Designing a minibinder against ketosteroid isomerase

This site on a ketosteroid isomerase from Mycobacteriales poses a problem of mixed chemistry. Aromatic rings, prolines and methionines lie among charged and polar groups, so a binder must cover greasy surface without leaving buried polar atoms unpartnered.

The target sequence: MNTAPVLRELAEAFNAGDWSKLREMVSDDVVVVDIAAGGEISTGADAFVRGDQNWRNAFTDFAVEILSVVGDSTHAAGDFILRGTHTGPMPTPWGDIAATGRKVELPFAMFCEVVEGKVAVIRDHYNPALAMSQIGVEPNRA

The starting binder, with 66 residues and three helices: QSLFEAFFGAWSKNPEEAIERGAEILDENIDRFKKIGDGEKAEKLRERLHRDLRESYSFVQQLLDQ

Modelled complex:
């Protein structure tokens, strides 16, 4: 069985805002890894869905464009573009960033492991510095 | 919890460890992508993602220094 279609369906369910479908596609104990964070950021299907919902709360039209997806019987990898408009508050450890109305276009890579027909591990990579710059948040200037 | 909160939290506690582990995870996953996909695309992706990783940490480091 090839798992590339599983990764495509995951992206499509996210684009549709089909939270029950997303929940159904992952294992109860799915692990999400943020590669830039150097490790695991959540465990559990409810936490996974909530994470995706939080993205859509900040960017209500957030959608992924599929550039390429490959897979074997247990692993799939995808290269994507995330696009959306910053229309809601974005939480950070330093407080919420109020909606800016600005658009983002973020290269995004996802790697997943599939066990018994369900996604068991998701590893994400995107550039949060690019995202912050696109919404007009810059740390410092000379 | 957002990816921004998780990223910034890991970085603020041990940035050298976070970048080292992120790079290891990245290479492991790209190596698998190379095995099951187009090797040239996998290597271009590796280069972009490593650059993005270093940019992300540079940006967060500047925020923390404020």
């Amino acid at each position: 069985m090839n798992t590339a279609p599983v990764l495509r369906e995951l992206a499509e369910a996210f684009n549709a805002g089909d939270w029950s479908k997303l929940r159904e596609m992952v294992s109860d104990d799915v692990v999400v890894v943020d590669i830039a964070a150097g490790g695991e950021i959540s465990t559990g299907a409810d936490a996974f869905v909530r994470g995706d919902q939080n993205w859509r709360n900040a960017f209500t039209d957030f959608a992924v464009e599929i550039l390429s997806v490959v897979g074997d019987s247990t692993h799939a990898a995808g290269d994507f573009i995330l696009r959306g408009t910053h229309t809601g508050p974005m939480p950070t450890p330093w407080g919420d960033i109020a909606a800016t109305g600005r658009k983002v276009e973020l290269p995004f890579a996802m790697f997943c492991e599939v066990v018994e027909g369900k996604v068991a591990v998701i590893r994400d990579h995107y550039n949060p510095a690019l995202a912050m710059s696109q919404i007009g948040v810059e740390p410092n200037r000379a | 919890q957002s990816l921004f909160e998780a990223f910034f939290g890991a970085w603020s506690k041990n940035p050298e460890e976070a970048i080292e582990r992120g790079a290891e995870i990245l290479d492991e996953n790209i190596d698998r992508f190379k095995k099951i996909g187009d090797g040239e695309k996998a290597e271009k992706l590796r280069e972009r993602l490593h650059r993005d990783l270093r940019e992300s940490y540079s940006f967060v480091q500047q925020l923390l220094d404020q």

Every structure and binding effect described here is computed, not measured. Each trial alters the baseline, the best design so far. Target residues are labelled as such, and all others belong to the binder.

1. I36L/F59Y alters I36 in helix 2, which rests on target V70, G71 and D72, and F59 in helix 3, which covers target A129, M132 and P139. The binder is predicted to bind about as before, and the baseline stays. Both replacements keep the same partners, suggesting that these patches tolerate conservative substitutions.

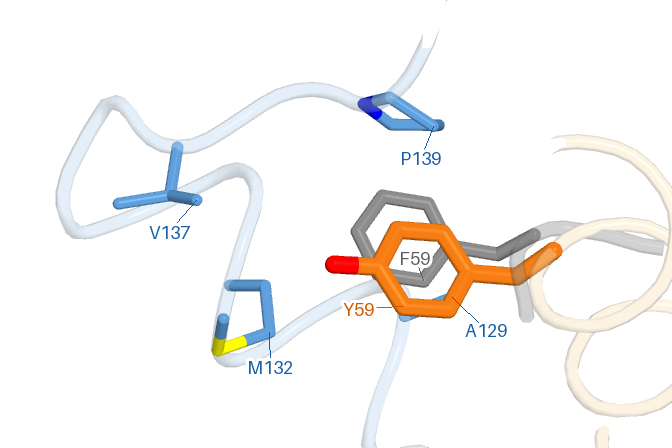
F59Y beside target A129, M132 and P139, with the old side chain gray, the new one orange and target residues blue. Throughout, dashed lines are the polar contacts of just the one model drawn; the text follows the consensus of the predictions, so the two can differ.

2. F4I/L26V shrinks F4 in helix 1, seated in a hydrophobic pocket including target W55, M90 and M132, and L26 in helix 2, against target I35 and H125. With both installed, the design is a roughly equivalent binder in prediction and is not kept. I4 shifts to target P93 and W94, perhaps offsetting the lost pocket, while V26 retains only target H125.

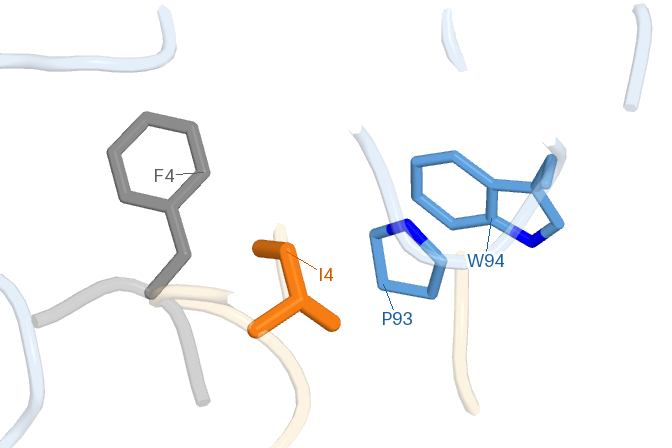
F4I with target P93 and W94, the old binder laid onto the new pose.

3. D52F/E55Q replaces two helix 3 acids that hydrogen-bond to target N127. What it produces is weaker predicted binding, so the baseline stands. The variant cannot be placed reliably, but phenylalanine's inability to replace the aspartate's hydrogen bond is a plausible cause.

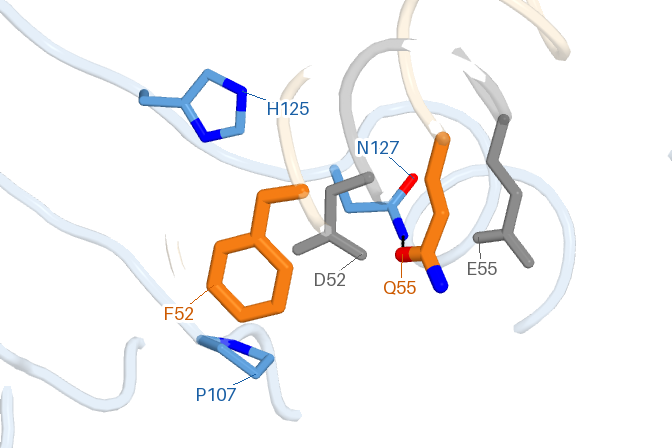
D52F/E55Q near target P107, H125 and N127.

4. N29H/F59L changes N29 in helix 2, which touches target F111 and hydrogen-bonds to target R123, and removes the ring lying against target M132. When the pair enters the baseline, predicted binding declines, and it is dropped. The modelled arrangement is too uncertain to implicate either substitution.

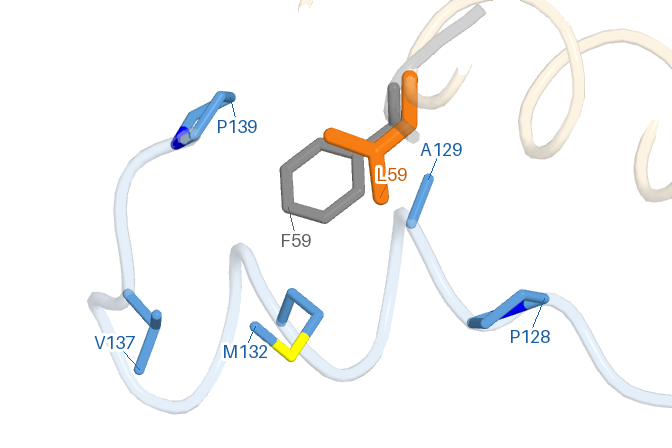
F59L among target A129, M132 and P139.

5. L26W/L63F enlarges L26, beside target I35 and H125, and L63 in helix 3, on target P139. The target is expected to find this a looser partner, and neither substitution is kept. No dependable structure emerges, so crowding by the larger rings is only a guess.

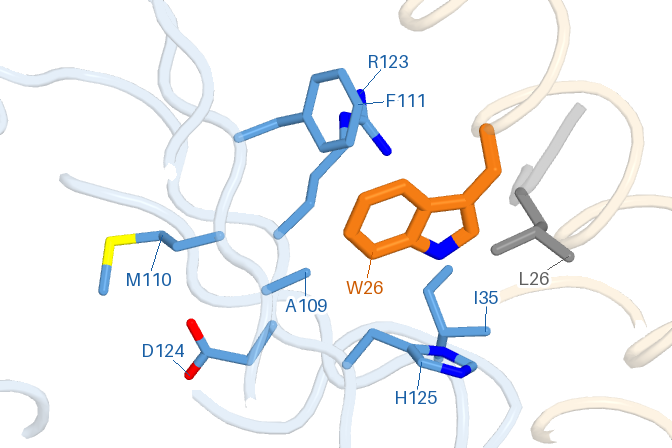
L26W near target I35, F111 and H125.

6. E5A/D52F/S56F alters E5 in helix 1, along target P91, T92 and P93, and two hydrogen-bond partners of target N127. It makes predicted binding much weaker and is discarded. The new contacts are uncertain, but two added rings could deprive target N127 of polar partners.

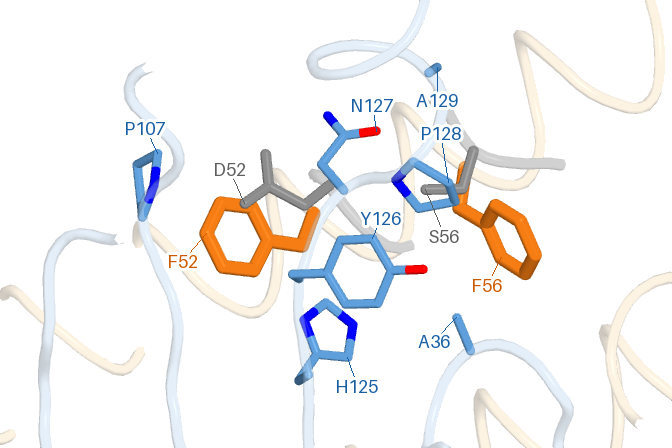
D52F/S56F around target N127 and P128, the variant laid onto the earlier design's pose.

7. Q1M/E5D/G39A changes terminal Q1, which grazes target G51 and N54, E5 on the target's P91–P93 loop, and G39 in helix 3, which has no steady contact. The binder now binds more readily in prediction and becomes the baseline. M1's backbone hydrogen-bonds to target N54, while D5 only brushes the loop. A39 still lacks a partner but may stabilize its helix; the contributions cannot be separated.

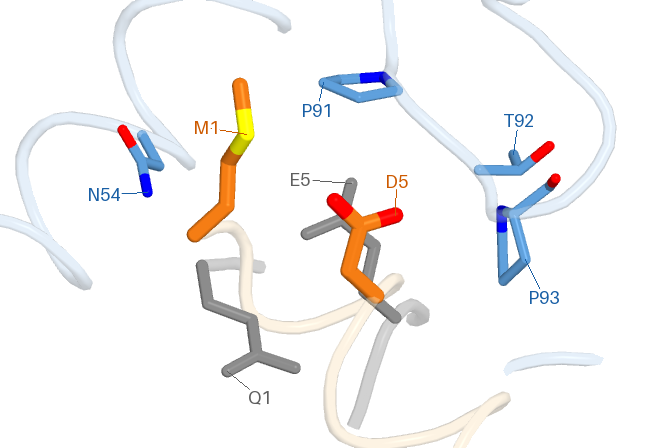
Q1M/E5D with target N54, T92 and P93.

8. D5L/N29F puts hydrophobic groups at D5, skimming target T92 and P93, and N29, hydrogen-bonded to target R123. With these installed, the design is computed to be a far inferior binder and is set aside. L5 settles on the loop and F29 touches target F111, but the bond to target R123 disappears, as do hydrogen bonds from M1 and W11. Added packing apparently cannot repay those losses.

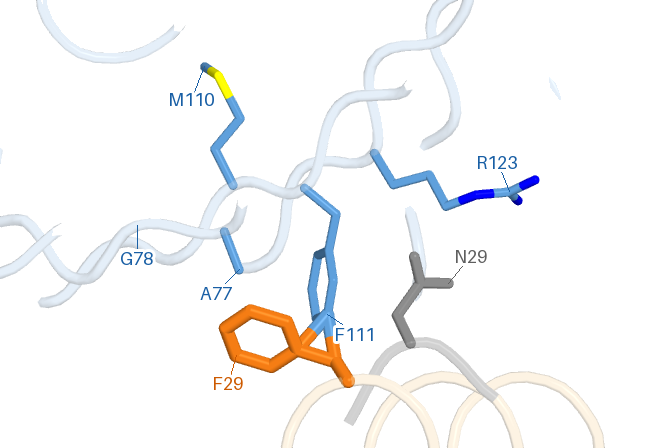
N29F beside target A77, F111 and R123.

9. I25V/Q66N shortens I25 in helix 2, against target I35 and G38, and terminal Q66, hydrogen-bonded to the backbone of target P139. The result is weaker modelled binding, leaving the baseline unchanged. N66 bonds to the backbones of both target P139 and N140, but V25 loses target G38 and W11 packs less against target A36. Thinner packing may be responsible.

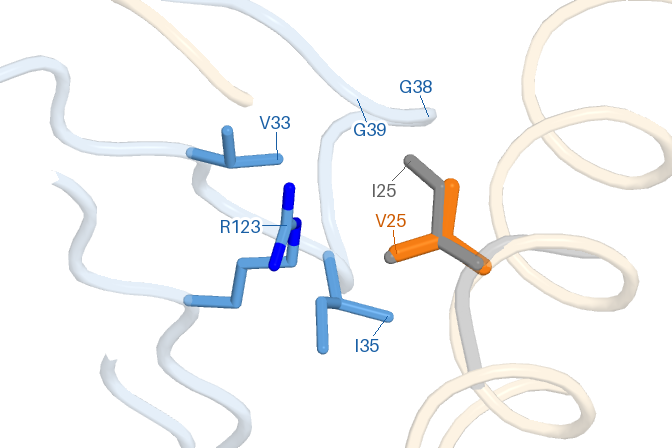
I25V near target V33, I35 and G38.

10. D5S/W11N/I30V alters D5, at the edge of target T92 and P93; W11, which touches target A36 and bonds to its backbone; and I30, on target F111. When these are introduced, predicted binding holds about steady, and the baseline remains. S5 moves to target I41 and hydrogen-bonds to target D34, N11 disengages, and V30 keeps its partner. Gains and losses may cancel.

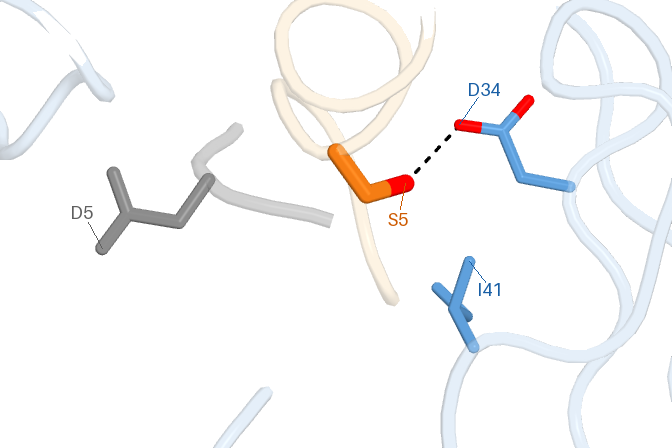
D5S with target D34 and I41, the old binder laid onto the new pose.

11. S2M/F8L/N29D changes S2, on target P91; F8, on target P93 and W94; and N29, at target F111 and R123. The target is predicted to find this a tighter partner, and all three carry forward. M2 makes little contact, L8 keeps the ring's partners, and D29 forms a salt bridge with target R123. Adding a complementary charge with almost no change of shape is the likeliest benefit, though it is not tested alone.

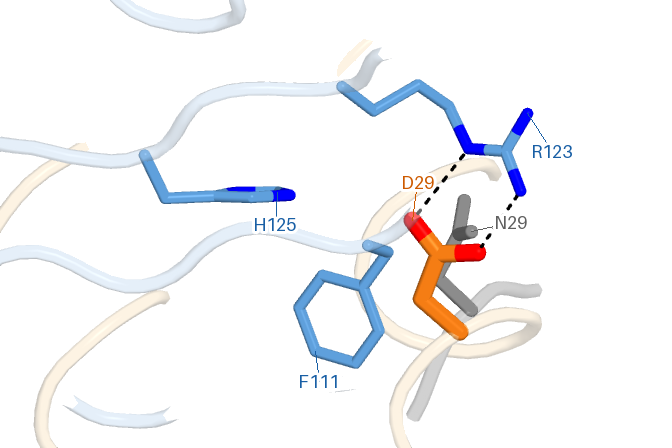
N29D beside target F111, R123 and H125.

12. F33K/S56N replaces F33 in helix 2, on target V70 and A77, and S56 in helix 3, on target P128. It makes computed binding stronger and sets a new baseline. K33 lies against target A77 and F111, probably using its hydrocarbon stem. N56 keeps the old packing and adds a hydrogen bond to the backbone of target A129, which may reward its longer reach.

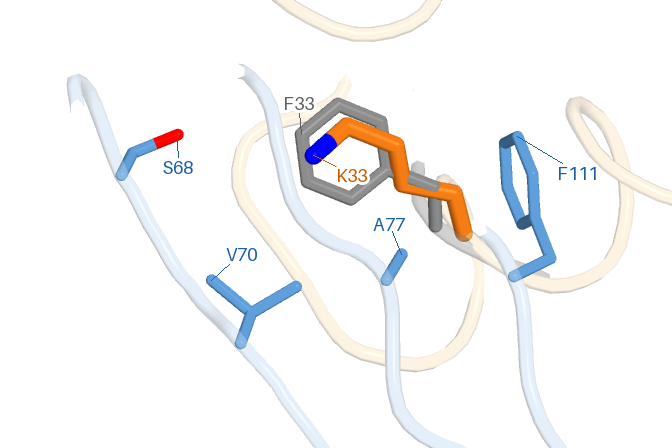
F33K among target V70, A77 and F111.

13. D29S/N56Q alters D29, now bonded to target R123 and H125, and N56, bonded to the backbone of target A129. So modified, the binder is expected to bind less readily and is not retained. S29 hydrogen-bonds to target R123 without a salt bridge, and Q56 switches to the backbone of target A36. Either the lost charge or the redirected amide could explain the decline.

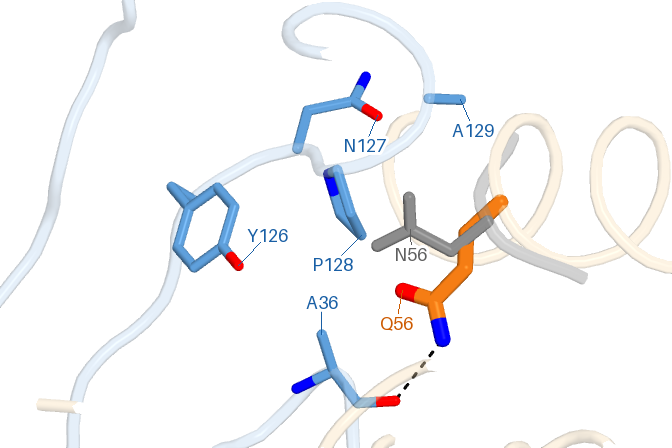
N56Q near target A36, P128 and A129.

14. D52W/L63Y places aromatics at D52, a hydrogen-bond partner of target N127, and L63, on target W94 and P139. With both installed, the design is a much poorer binder in prediction and is dropped. There is no trustworthy structure to inspect, but the result echoes both trials containing D52F, suggesting that a large ring suits position 52 badly.

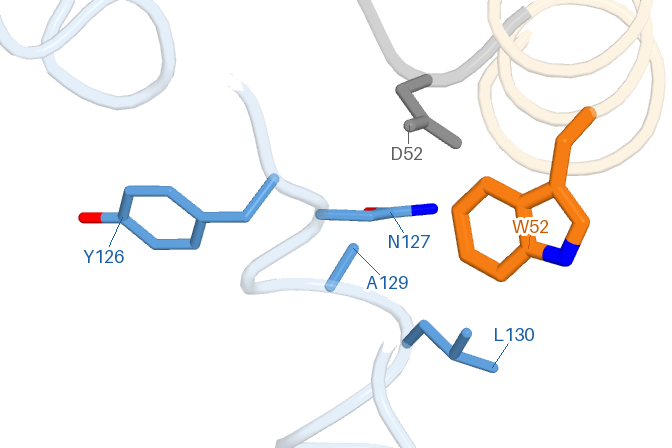
D52W near target N127, A129 and L130, the variant laid onto the earlier design's pose.

15. L3G/L26V trims two lightly engaged leucines, L3 in the opening loop near target D34, W55 and Y126, and L26 near target H125. What it produces is tighter predicted binding and a new baseline. G3 remains marginal, V26 settles against target H125, and M2 gains target D34 and E40, bonding to the former through its own backbone. Glycine's flexibility may let the terminus fit more closely, although V26 could also contribute.

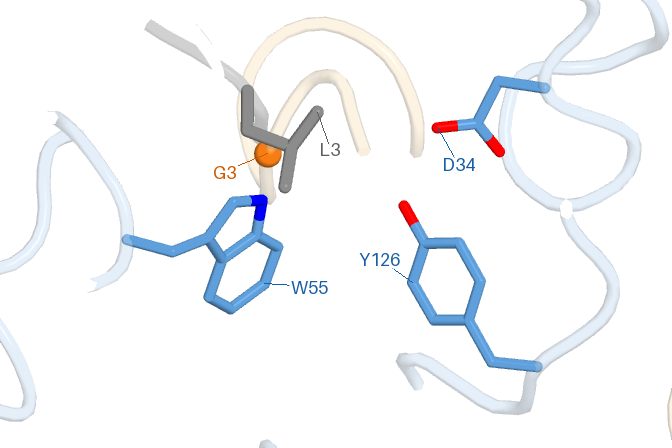
L3G with target D34, W55 and Y126.

16. D29L/R48A removes the acid paired with target R123 and H125, and a helix 3 arginine resting on target P107. When these enter the baseline, modelled binding declines sharply, and both are rejected. L29 touches target F111 and R123 but makes no polar bonds, while A48 loses contact. Leaving target R123 without this acid is probably costly.

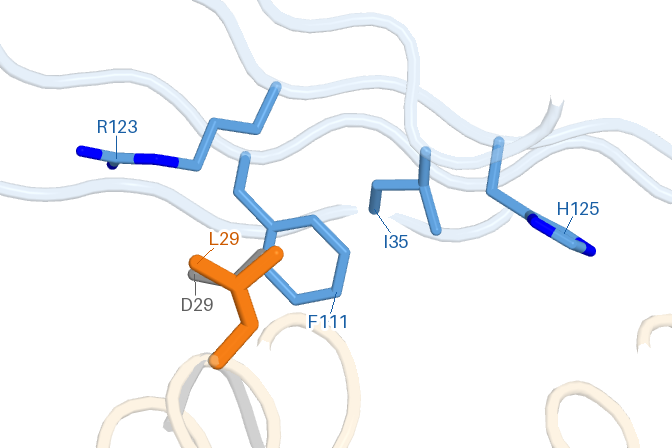
D29L beside target F111, R123 and H125.

17. G9R/I25H changes G9 in helix 1, which has no steady partner, and I25, on target I35. The target is expected to find this a tighter partner, and it becomes the baseline. R9 reaches target P93, while H25 keeps the packing and adds a hydrogen bond to target R123. Either may help, as may a new bond from M2's backbone to target Y126.

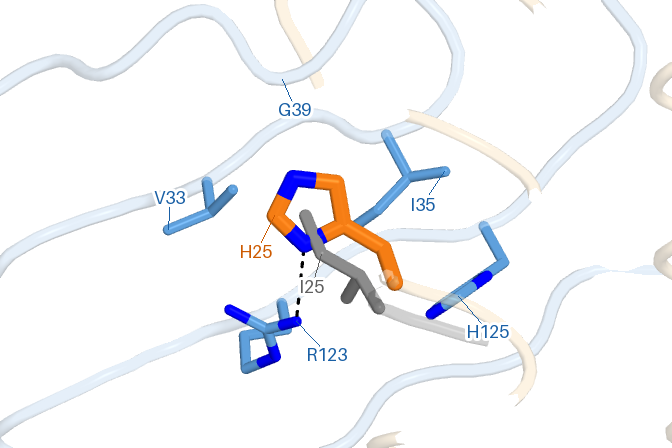
I25H near target I35, R123 and H125.

18. R9L/R21F/E55F replaces three charged residues: R9 on target P93, R21 in helix 2 grazing target G38 and G39, and E55 hydrogen-bonded to target N127. It makes predicted binding far weaker and is discarded. L9 keeps its partner, F21 spreads onto target V33 and I35, and F55 meets target A129 and L130. The lost bonds from E55 and M2 may outweigh this broader hydrophobic coverage.

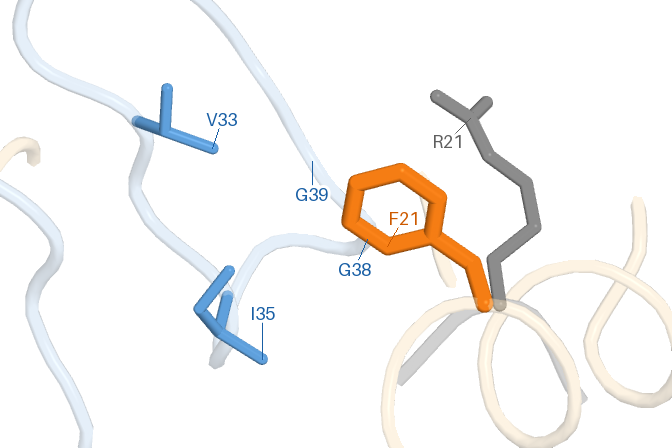
R21F with target V33, I35, G38 and G39.

19. F4I/F59Y revisits F4, in the pocket around target W55 and M90, and F59, on target A129, M132 and P139. The binder is computed to bind much as before, so the baseline stays. I4 occupies the pocket with fewer partners, while Y59 adds a hydrogen bond to the backbone of target V137. Both also appeared in earlier neutral pairs, suggesting that each is tolerated.

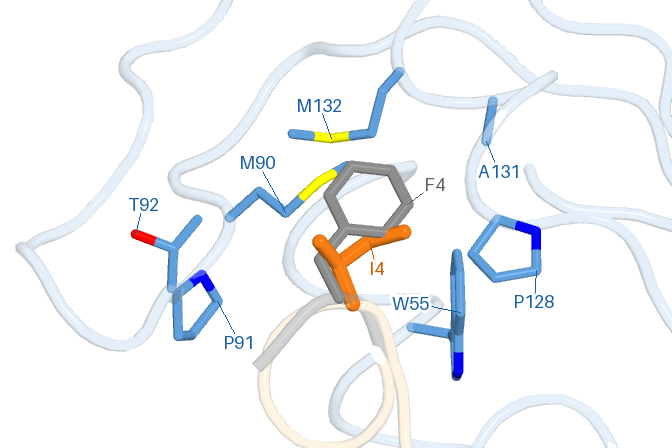
F4I among target W55, M90, P128 and M132.

The best design is the one from trial 17, predicted to bind far better than the start. It combines Q1M/E5D/G39A, S2M/F8L/N29D, F33K/S56N, L3G/L26V and G9R/I25H.

Its sequence: MMGFDAFLRAWSKNPEEAIERGAEHVDEDIDRKKKIGDAEKAEKLRERLHRDLRENYSFVQQLLDQ

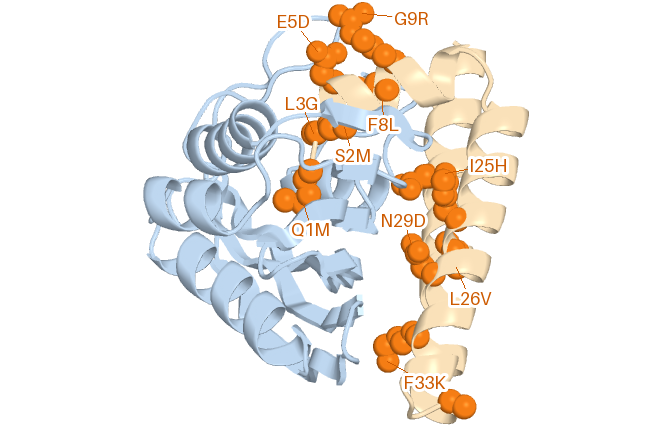
The final complex, with the target pale blue, the binder pale orange and side chains that differ from the start as orange spheres.

The predictions favor hydrophobic packing around two polar anchors, although substitutions always came in groups and individual roles remain inferences. The first anchor is target R123, best served by aspartate at binder position 29, with H25 and E28 alongside. The second is target N127, hydrogen-bonded by D52 and E55, while asparagine at position 56 reaches the nearby backbone of target A129.

Around these, the favored design places M1 and F4 against target W55 and its neighbors, M2 along target D34 and E40, and a flexible glycine at position 3. L8 covers target P93 and W94, and F59 and L63 gather around target P139. Valine suffices at position 26, and lysine can supply the packing at 33. Several nonpolar positions seem forgiving, accepting isoleucine at 4, leucine at 36 and tyrosine at 59.

The predictions argue against removing the charge at position 29 or putting large hydrophobic groups at 29, 52, 55 or 56. On this target, they favor keeping well-placed polar bonds over trading them for more greasy contact.